# Reshaping a minibinder against a DNA-binding protein

The site on this DNA-binding protein posed a mixed chemical problem. Its helices displayed leucine, valine and alanine side chains among acidic and basic ones. A binder had to cover the nonpolar patches while leaving each nearby charge either a partner or access to water.

Target sequence: MAGSWPWPEDTKDDRLRRIIDHYRDALADIDLEACLGVDKLMVDYGQPWVCDNTVVDVNAMVPARWFFEKYGIPEWNIRDWSRRHPERIRKHKAANGRTLFRVGDVLTYNATKGSQ

Starting sequence of the 64-residue minibinder: QLSIDVPSASAEESIEFLEALAEQKGKEGNEKMQEKILRAVRIAAETMEPSIARSIVRYFKKHA

Modelled complex:
Amino acid sequence: MAGSWPWPEDTKDDRLRRIIDHYRDALADIDLEACLGVDKLMVDYGQPWVCDNTVVDVNAMVPARWFFEKYGIPEWNIRDWSRRHPERIRKHKAANGRTLFRVGDVLTYNATKGSQ
Amino acid sequence: QLSIDVPSASAEESIEFLEALAEQKGKEGNEKMQEKILRAVRIAAETMEPSIARSIVRYFKKHA
């Protein structure tokens, strides 16, 4: 019987990120320094998220800076998208007053904005 | 010293952890692991990119 993808709620982008993580981890196990060399190239291309293989909770509430650190999405993009489309990217308030965004909202918006 | 919150660690914090780990491995007589850690530290120090430094910490926490 053909295997199924273990995380059925993944977006296409989530699936690609997990696939990349699998190949990256295998490379690190074989030759760590070669893996780090590719990591430096990815950072040079503005893709530091490649080095961070943490599985993401789409319901997590995070500040705008988190998306830059995790995915390379500029903070001003998040704020602009929220201002233009508050129904898709709702602002939430943390107990300390910090503005937070639902991870899933921002990632879904980012994945679909080029088609609209 | 050998305790680190990897997801939040700065590049500096990550390098400090790795240097301490490398010293521990040298004291244990594991010079091959010590050398491997220090070579990775040198690479992390070239950019001071937190994501690279964190990935190195994750690697050695798993393999060291």
């Amino acid at each position: 019987m053909a295997g199924s993808w273990p995380w059925p709620e993944d977006t296409k982008d989530d699936r690609l990120r997990r696939i990349i993580d699998h190949y990256r981890d295998a490379l690190a196990d074989i030759d760590l320094e070669a893996c780090l060399g590719v990591d430096k190239l990815m950072v040079d291309y503005g893709q530091p998220w490649v080095c961070d293989n943490t599985v993401v909770d789409v319901n997590a509430m995070v500040p705008a800076r988190w998306f830059f650190e995790k995915y390379g999405i500029p903070e001003w993009n998040i704020r602009d998208w929220s201002r233009r489309h508050p129904e898709r990217i709702r602002k939430h308030k943390a107990a300390n007053g910090r503005t937070l965004f639902r991870v899933g909202d921002v990632l879904t918006y980012n994945a679909t904005k080029g088609s609209q | 010293q050998l305790s680190i919150d990897v997801p939040s660690a700065s590049a500096e914090e990550s390098i400090e952890f790795l240097e301490a780990l490398a010293e521990q491995k040298g004291k244990e007589g594991n010079e091959k692991m010590q050398e491997k850690i220090l070579r990775a530290v040198r690479i992390a120090a070239e950019t001071m990119e937190p994501s690279i430094a964190r990935s190195i910490v994750r690697y050695f926490k798993k393999h060291a």

All structures and outcomes here were computed, with effects on binding inferred from models of the complex and never measured.

At the start, binder I43, I56, Y59 and F60 covered the patch around target L32 and L36, while binder I52 lay against target D39, K40 and V43. Around them, binder R39, E46 and R58 formed salt bridges with target E33, K40 and D52, respectively. Each variant was built from the baseline, the best design up to that point, and compared with it. All changes were to the binder.

## I43V/E46W/I56M/Y59L

Carrying I43V/E46W/I56M/Y59L, the modelled complex appeared far less stable than the baseline. In the binder, I43 and I56 had shared target L36, Y59 had covered target A28 and L32, and E46 had paired with target K40. The variant had no reliable placement, so its contacts were unknown. Reshaping that much packing while removing a charge may have been too disruptive. The starting design stayed.

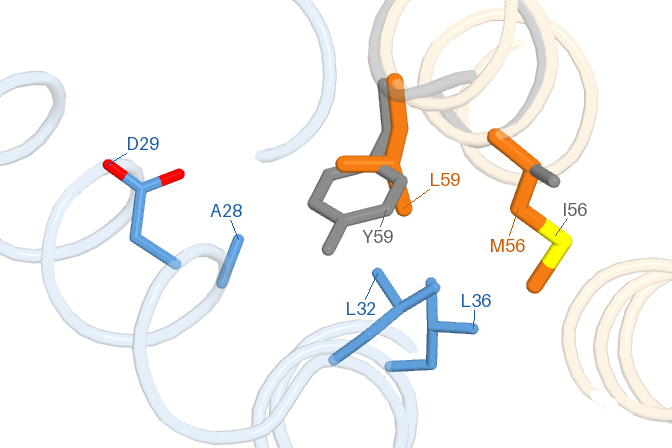
Y59L and I56M laid onto the earlier pose near target A28, D29, L32 and L36, with old side chains gray, new ones orange and target residues blue. Here and below, any dashes link polar atoms that lie close in one sampled model; the text goes by what most predictions agree on, which may be fewer bonds.

## E49L/S55N/Y59L

Given E49L/S55N/Y59L, the variant was expected to fall far short of the baseline in binding. Binder E49 had rested on target V43 from a loop, and S55 in helix 3 had hydrogen-bonded to target R24. Both were replaced along with the ring at binder position 59. No dependable pose emerged, so the damage could not be assigned, and the changes were dropped.

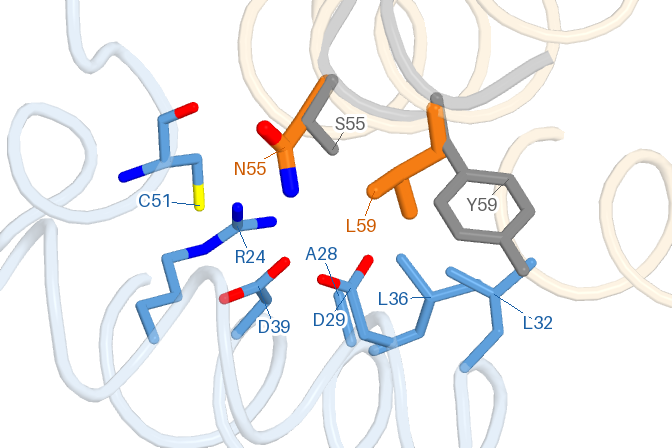
S55N and Y59L laid onto the earlier pose near target R24, A28, L32 and D39.

## A40T/I43E/E49F/R58Q

Against the baseline, A40T/I43E/E49F/R58Q was predicted to be much worse. Binder A40 had only grazed target L32 and L36, whereas I43 had pressed against target E33 and L36. Glutamate there would plausibly set one acid beside another. The variant also replaced binder E49, next to target V43, and removed the charge that paired with target D52. It could not be placed with confidence and was discarded.

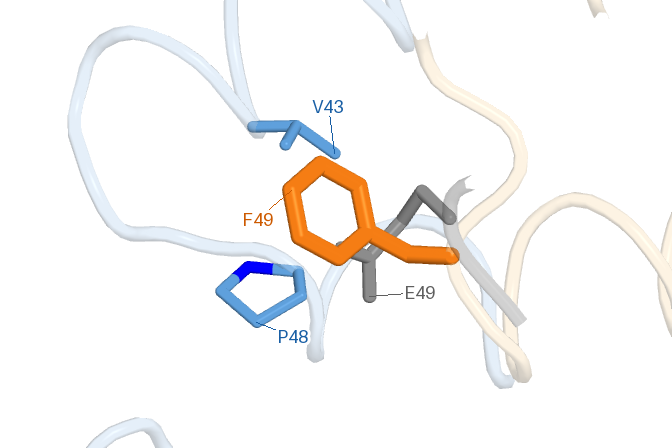
E49F laid onto the earlier pose beside target V43 and P48.

## P7F

With P7F, the computed complex appeared more stable than the baseline. The proline, in the binder's N-terminal loop, had made no lasting contact. Phenylalanine reached target Y71, L107 and N110, and its ring probably helped by covering an unused aromatic and aliphatic patch. Elsewhere, binder T47 gained packing against target K40, and binder S51 a hydrogen bond to the backbone of target P48. This variant became the baseline.

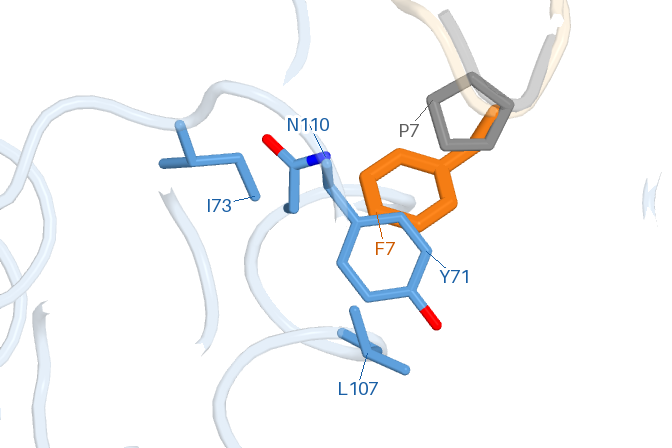
P7F near target Y71, I73, L107 and N110, with the old binder laid onto the new pose.

## F7Q/S51R/Y59W/K61Q

The F7Q/S51R/Y59W/K61Q variant was expected to bind less well than the baseline. Binder Q7 gave up the phenylalanine's patch and only brushed target E69, while Q61 lost the lysine's contact with target G72. Binder R51 gained a salt bridge to target D52, and W59 a hydrogen bond to the backbone of target A28, but binder E46 and R54 lost their salt bridges. The new polar contacts apparently did not repay the losses, and the baseline stood.

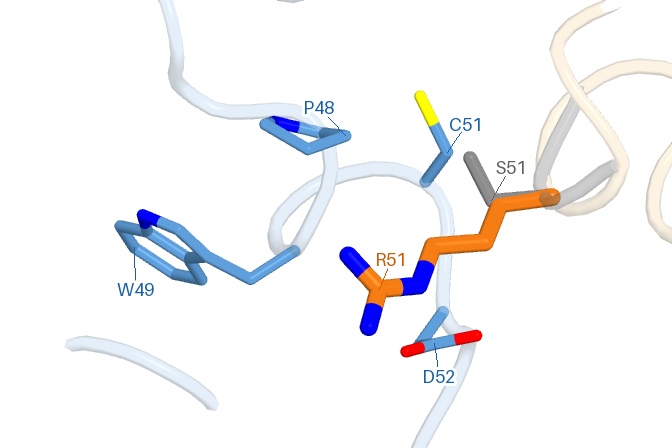
S51R near target P48, W49, C51 and D52, with the old binder laid onto the new pose.

## E49I

For E49I, the prediction was far worse than for the baseline. Binder E49 had leaned on target V43, so a nonpolar replacement might have seemed a natural match, yet the variant found no convincing pose and was rejected. That contact alone did not explain the result. The loop just before helix 3 may have needed a polar or acidic residue to hold its shape.

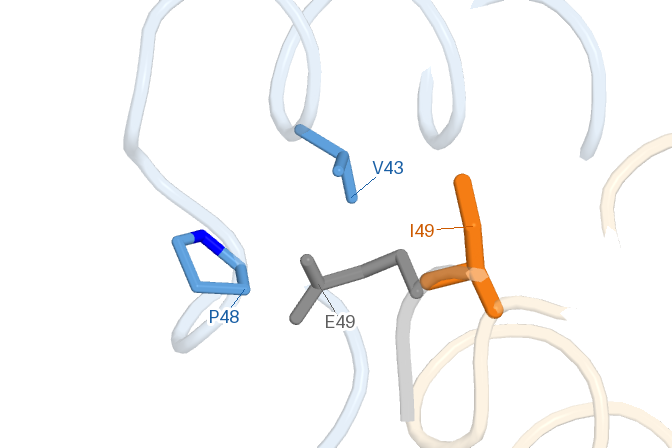
E49I beside target V43 and P48.

## I43M/I52D/I56V

Carrying I43M/I52D/I56V, the predicted complex looked much less stable than the baseline. Binder I52 had fitted against target D39, K40 and V43, and the other two isoleucines had met target L36. Aspartate would remove nonpolar surface and bring a negative charge toward target D39, a likely cost. With no trustworthy pose and no change tested alone, that remained an inference. None was kept.

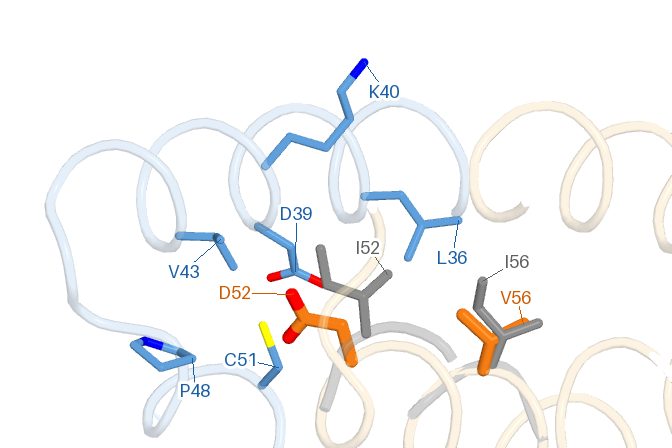
I52D and I56V laid onto the earlier pose near target L36, D39, K40 and V43.

## I4V/Y59H/K61N

Given I4V/Y59H/K61N, the variant was expected to surpass the baseline in binding by a wide margin. Binder K61 had simply rested on target G72. N61 packed against target F68, hydrogen-bonded to that residue's backbone, and used its own backbone to bond with target R65. Binder H59 kept the tyrosine's contacts with target A28 and L32, and V4 lightly touched target Y71 and G72, where isoleucine had made no steady contact.

The binder's N-terminus also engaged: Q1 met target F68 and the backbone of target E75, and S3 met target P74. These gains seemed to outweigh the lost packing of binder F7 on target N110 and binder K36 on target L32. No single change could take the credit, and all three entered the baseline.

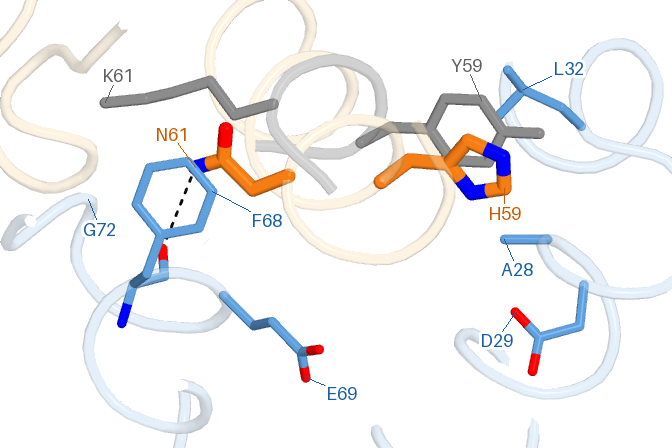
K61N and Y59H with target A28, L32, F68, E69 and G72.

## F7V/H59Y/F60D

Set against the baseline, F7V/H59Y/F60D was computed to be far worse. Binder F7 had lain against target Y71, and H59 and F60 against target L32. Tyrosine had been accommodated at position 59 before, so suspicion fell on losing the phenylalanines, especially with an acid now facing a leucine. No reliable pose was available to check this, and the variant was set aside.

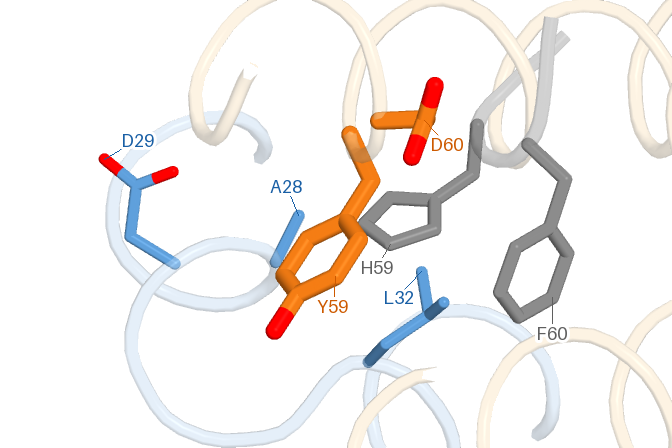
H59Y and F60D near target A28, D29 and L32.

## S51N

With S51N alone, the modelled complex appeared much less stable than the baseline. Like serine, the asparagine packed against target P48 and bonded to its backbone, but it left target C51 and hydrogen-bonded to target D52. Binder R54 and R58 lost their salt bridges to that aspartate, and binder Q1 its bond to target E75. In this setting, asparagine may have competed with the arginines for their partner. Serine stayed.

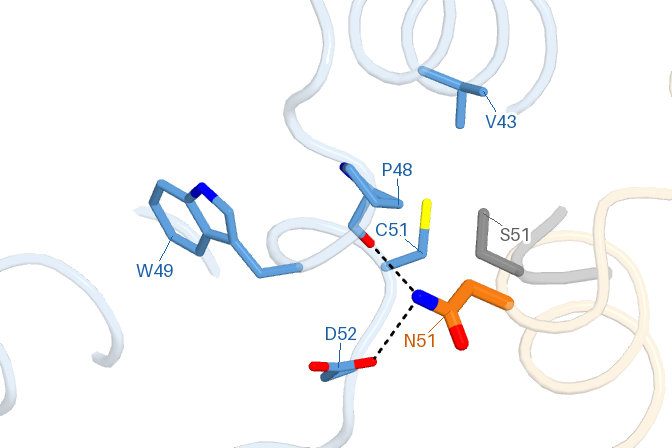
S51N among target V43, P48, W49, C51 and D52.

## F17Y/A45E/E49D/S51N

The F17Y/A45E/E49D/S51N variant was expected to bind better than the baseline. This time binder N51 packed against target P48 and C51 without hydrogen-bonding to target P48 or D52. Binder D49 kept both the negative charge and the contact with target V43. Binder Y17 came just within reach of target F68, and position 45 remained out of contact.

Binder R58 gained packing on target D52 and no longer sat near the like charge of target R24, although binder R54 and K62 lost salt bridges. Reduced repulsion may have helped, but the contacts did not fully explain the reversal. All four changes were carried forward, including one that had fared badly alone.

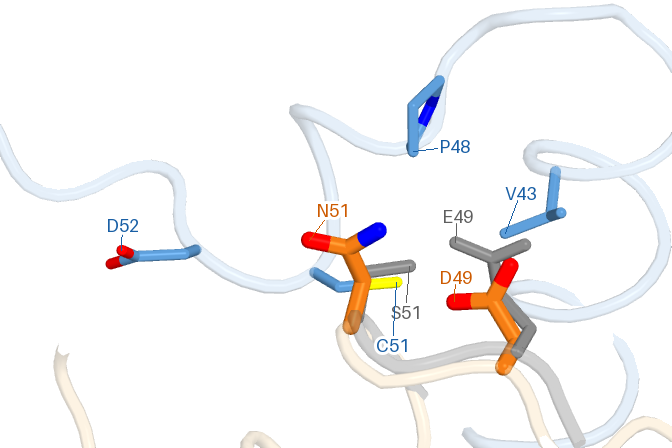
S51N and E49D near target V43, P48, C51 and D52.

## M48K

Compared with the baseline, M48K was predicted to be worse. Neither methionine nor lysine at this binder loop position made steady contact with the target, so the interface offered no explanation. An effect on the loop's own shape was possible. Methionine was retained.

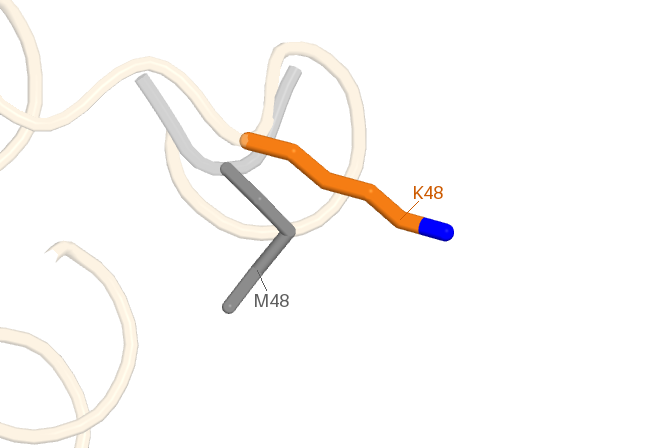
M48K, with no target residue close enough to be drawn.

## N61L

Carrying N61L, the computed complex appeared far less stable than the baseline. Binder N61 had engaged target R65, F68 and E69, whereas leucine held no steady contact. The binder shifted, and its Q1 and S3 lost their hold on target F68, E75 and P74. Leucine resembles asparagine in size but its side chain cannot hydrogen-bond, which suggested that the amide helped secure this end of the interface. Asparagine stayed.

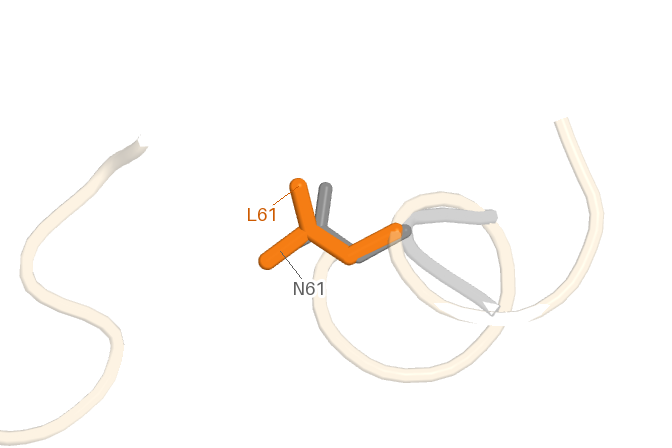
N61L with the old binder laid onto the new pose and no target residue near enough to be drawn.

## I43V/S55D/I56L/N61V

Given I43V/S55D/I56L/N61V, binding was expected to fall far below that of the baseline. The changes altered both binder isoleucines on target L36, replaced the serine bonded to target R24, and removed the amide beside target F68. Aspartate might in principle have paired with that arginine, but no credible pose emerged to support this. Losing binder N61 may have been damaging enough by itself, and the set was dropped.

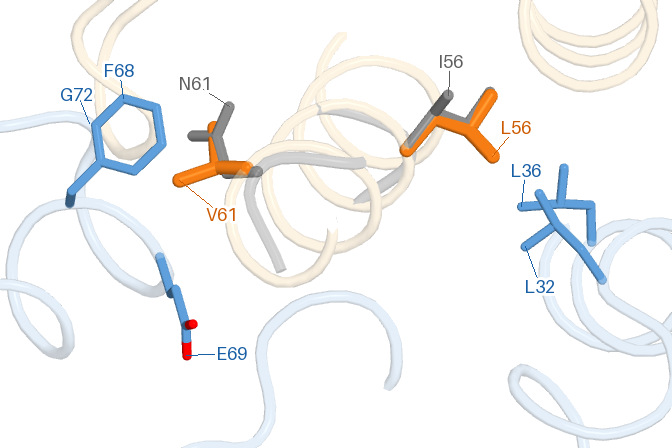
N61V and I56L laid onto the earlier pose near target L32, L36, F68 and E69.

## L2D/T47D/H59I/K62N

For L2D/T47D/H59I/K62N, the computed result was much worse than the baseline. Binder I59 still covered target A28 and L32, but D47 hardly reached target K40, against which threonine had packed. Binder N62 lost the lysine's contact with target E69, and D2 the leucine's faint touch on target F68. The binder moved, releasing its Q1 and S3. New contacts, including a salt bridge from binder R54 to target D52, apparently did not compensate, and the baseline held.

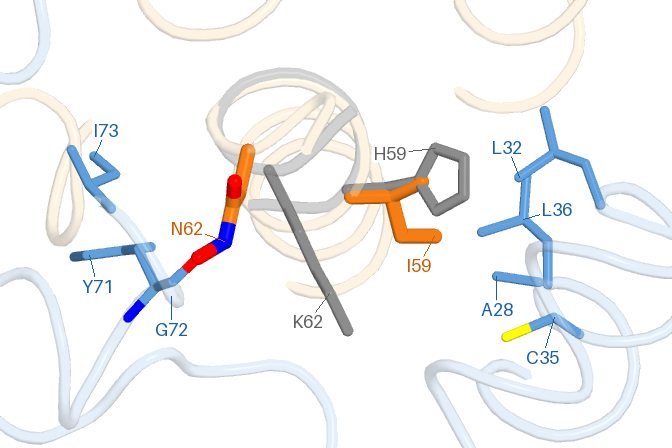
H59I and K62N near target A28, L32, Y71 and G72, with the old binder laid onto the new pose.

## S3F/V4Y/I52R

With S3F/V4Y/I52R, the predicted complex looked far less stable than the baseline. Large rings replaced the small binder residues beside target P74, Y71 and G72, and a long cation replaced the isoleucine against target D39, K40 and V43. Crowding at either place was plausible, but the placement was too uncertain to tell. The changes were not kept.

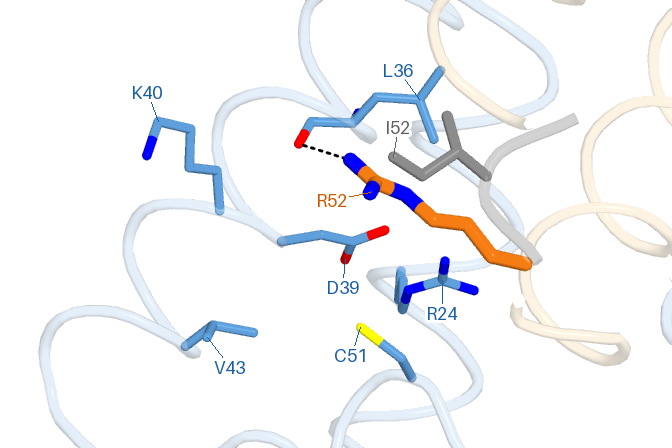
I52R among target R24, L36, D39, K40 and V43.

## V4Y

Given V4Y alone, the variant was expected to trail the baseline in binding by a large margin. Tyrosine, like valine, only skimmed target Y71 and G72, while neighboring binder S3 lost its packing on target P74. The ring may have displaced the N-terminal segment, though so small a difference in contacts hardly accounted for the size of the drop. Valine remained.

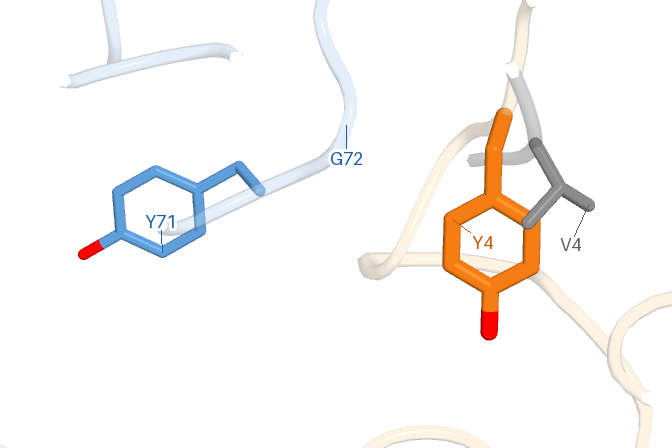
V4Y beside target Y71 and G72.

## The resulting design

The best design combined I4V/P7F/F17Y/A45E/E49D/S51N/Y59H/K61N. It was predicted to bind far better than the start, with a confidently modelled interface.

Final sequence: QLSVDVFSASAEESIEYLEALAEQKGKEGNEKMQEKILRAVRIAEETMDPNIARSIVRHFNKHA

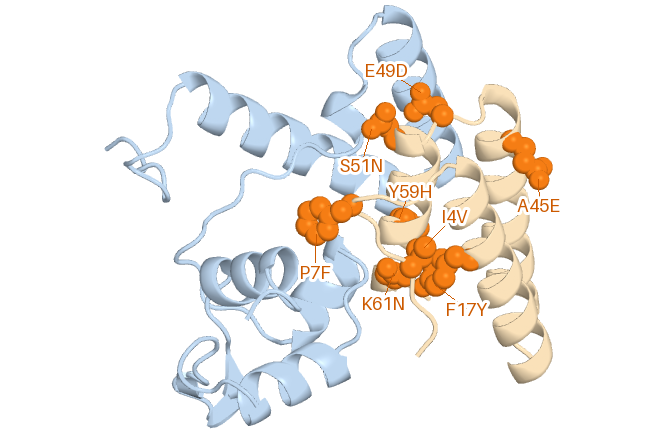
The whole final complex, with the target pale blue, the binder pale orange and side chains that differ from the start as orange spheres.

## What this target wants from a binder

The predictions favored keeping a nonpolar center: binder I43 and I56 on target L36, I52 against target D39, K40 and V43, and F60 and a ring at position 59 on target L32. Around it, binder R39, S55 and H63 supplied polar partners for target E33, R24 and D29. The central positions were changed only in combinations, so their individual needs remained uncertain.

The favored designs also reached toward target F68, Y71 and P74, with phenylalanine at binder position 7, asparagine at 61 and small residues at 3 and 4. They kept an acid at binder position 49, and asparagine at 51 was favored only alongside other changes.

The predictions argued against nonpolar replacements at binder positions 49 and 61, tyrosine at 4 and lysine at 48. Every variant that put a charge at binder position 43, 52 or 60 also fared far worse. Overall, they favored extending the edge of the interface while preserving its nonpolar center.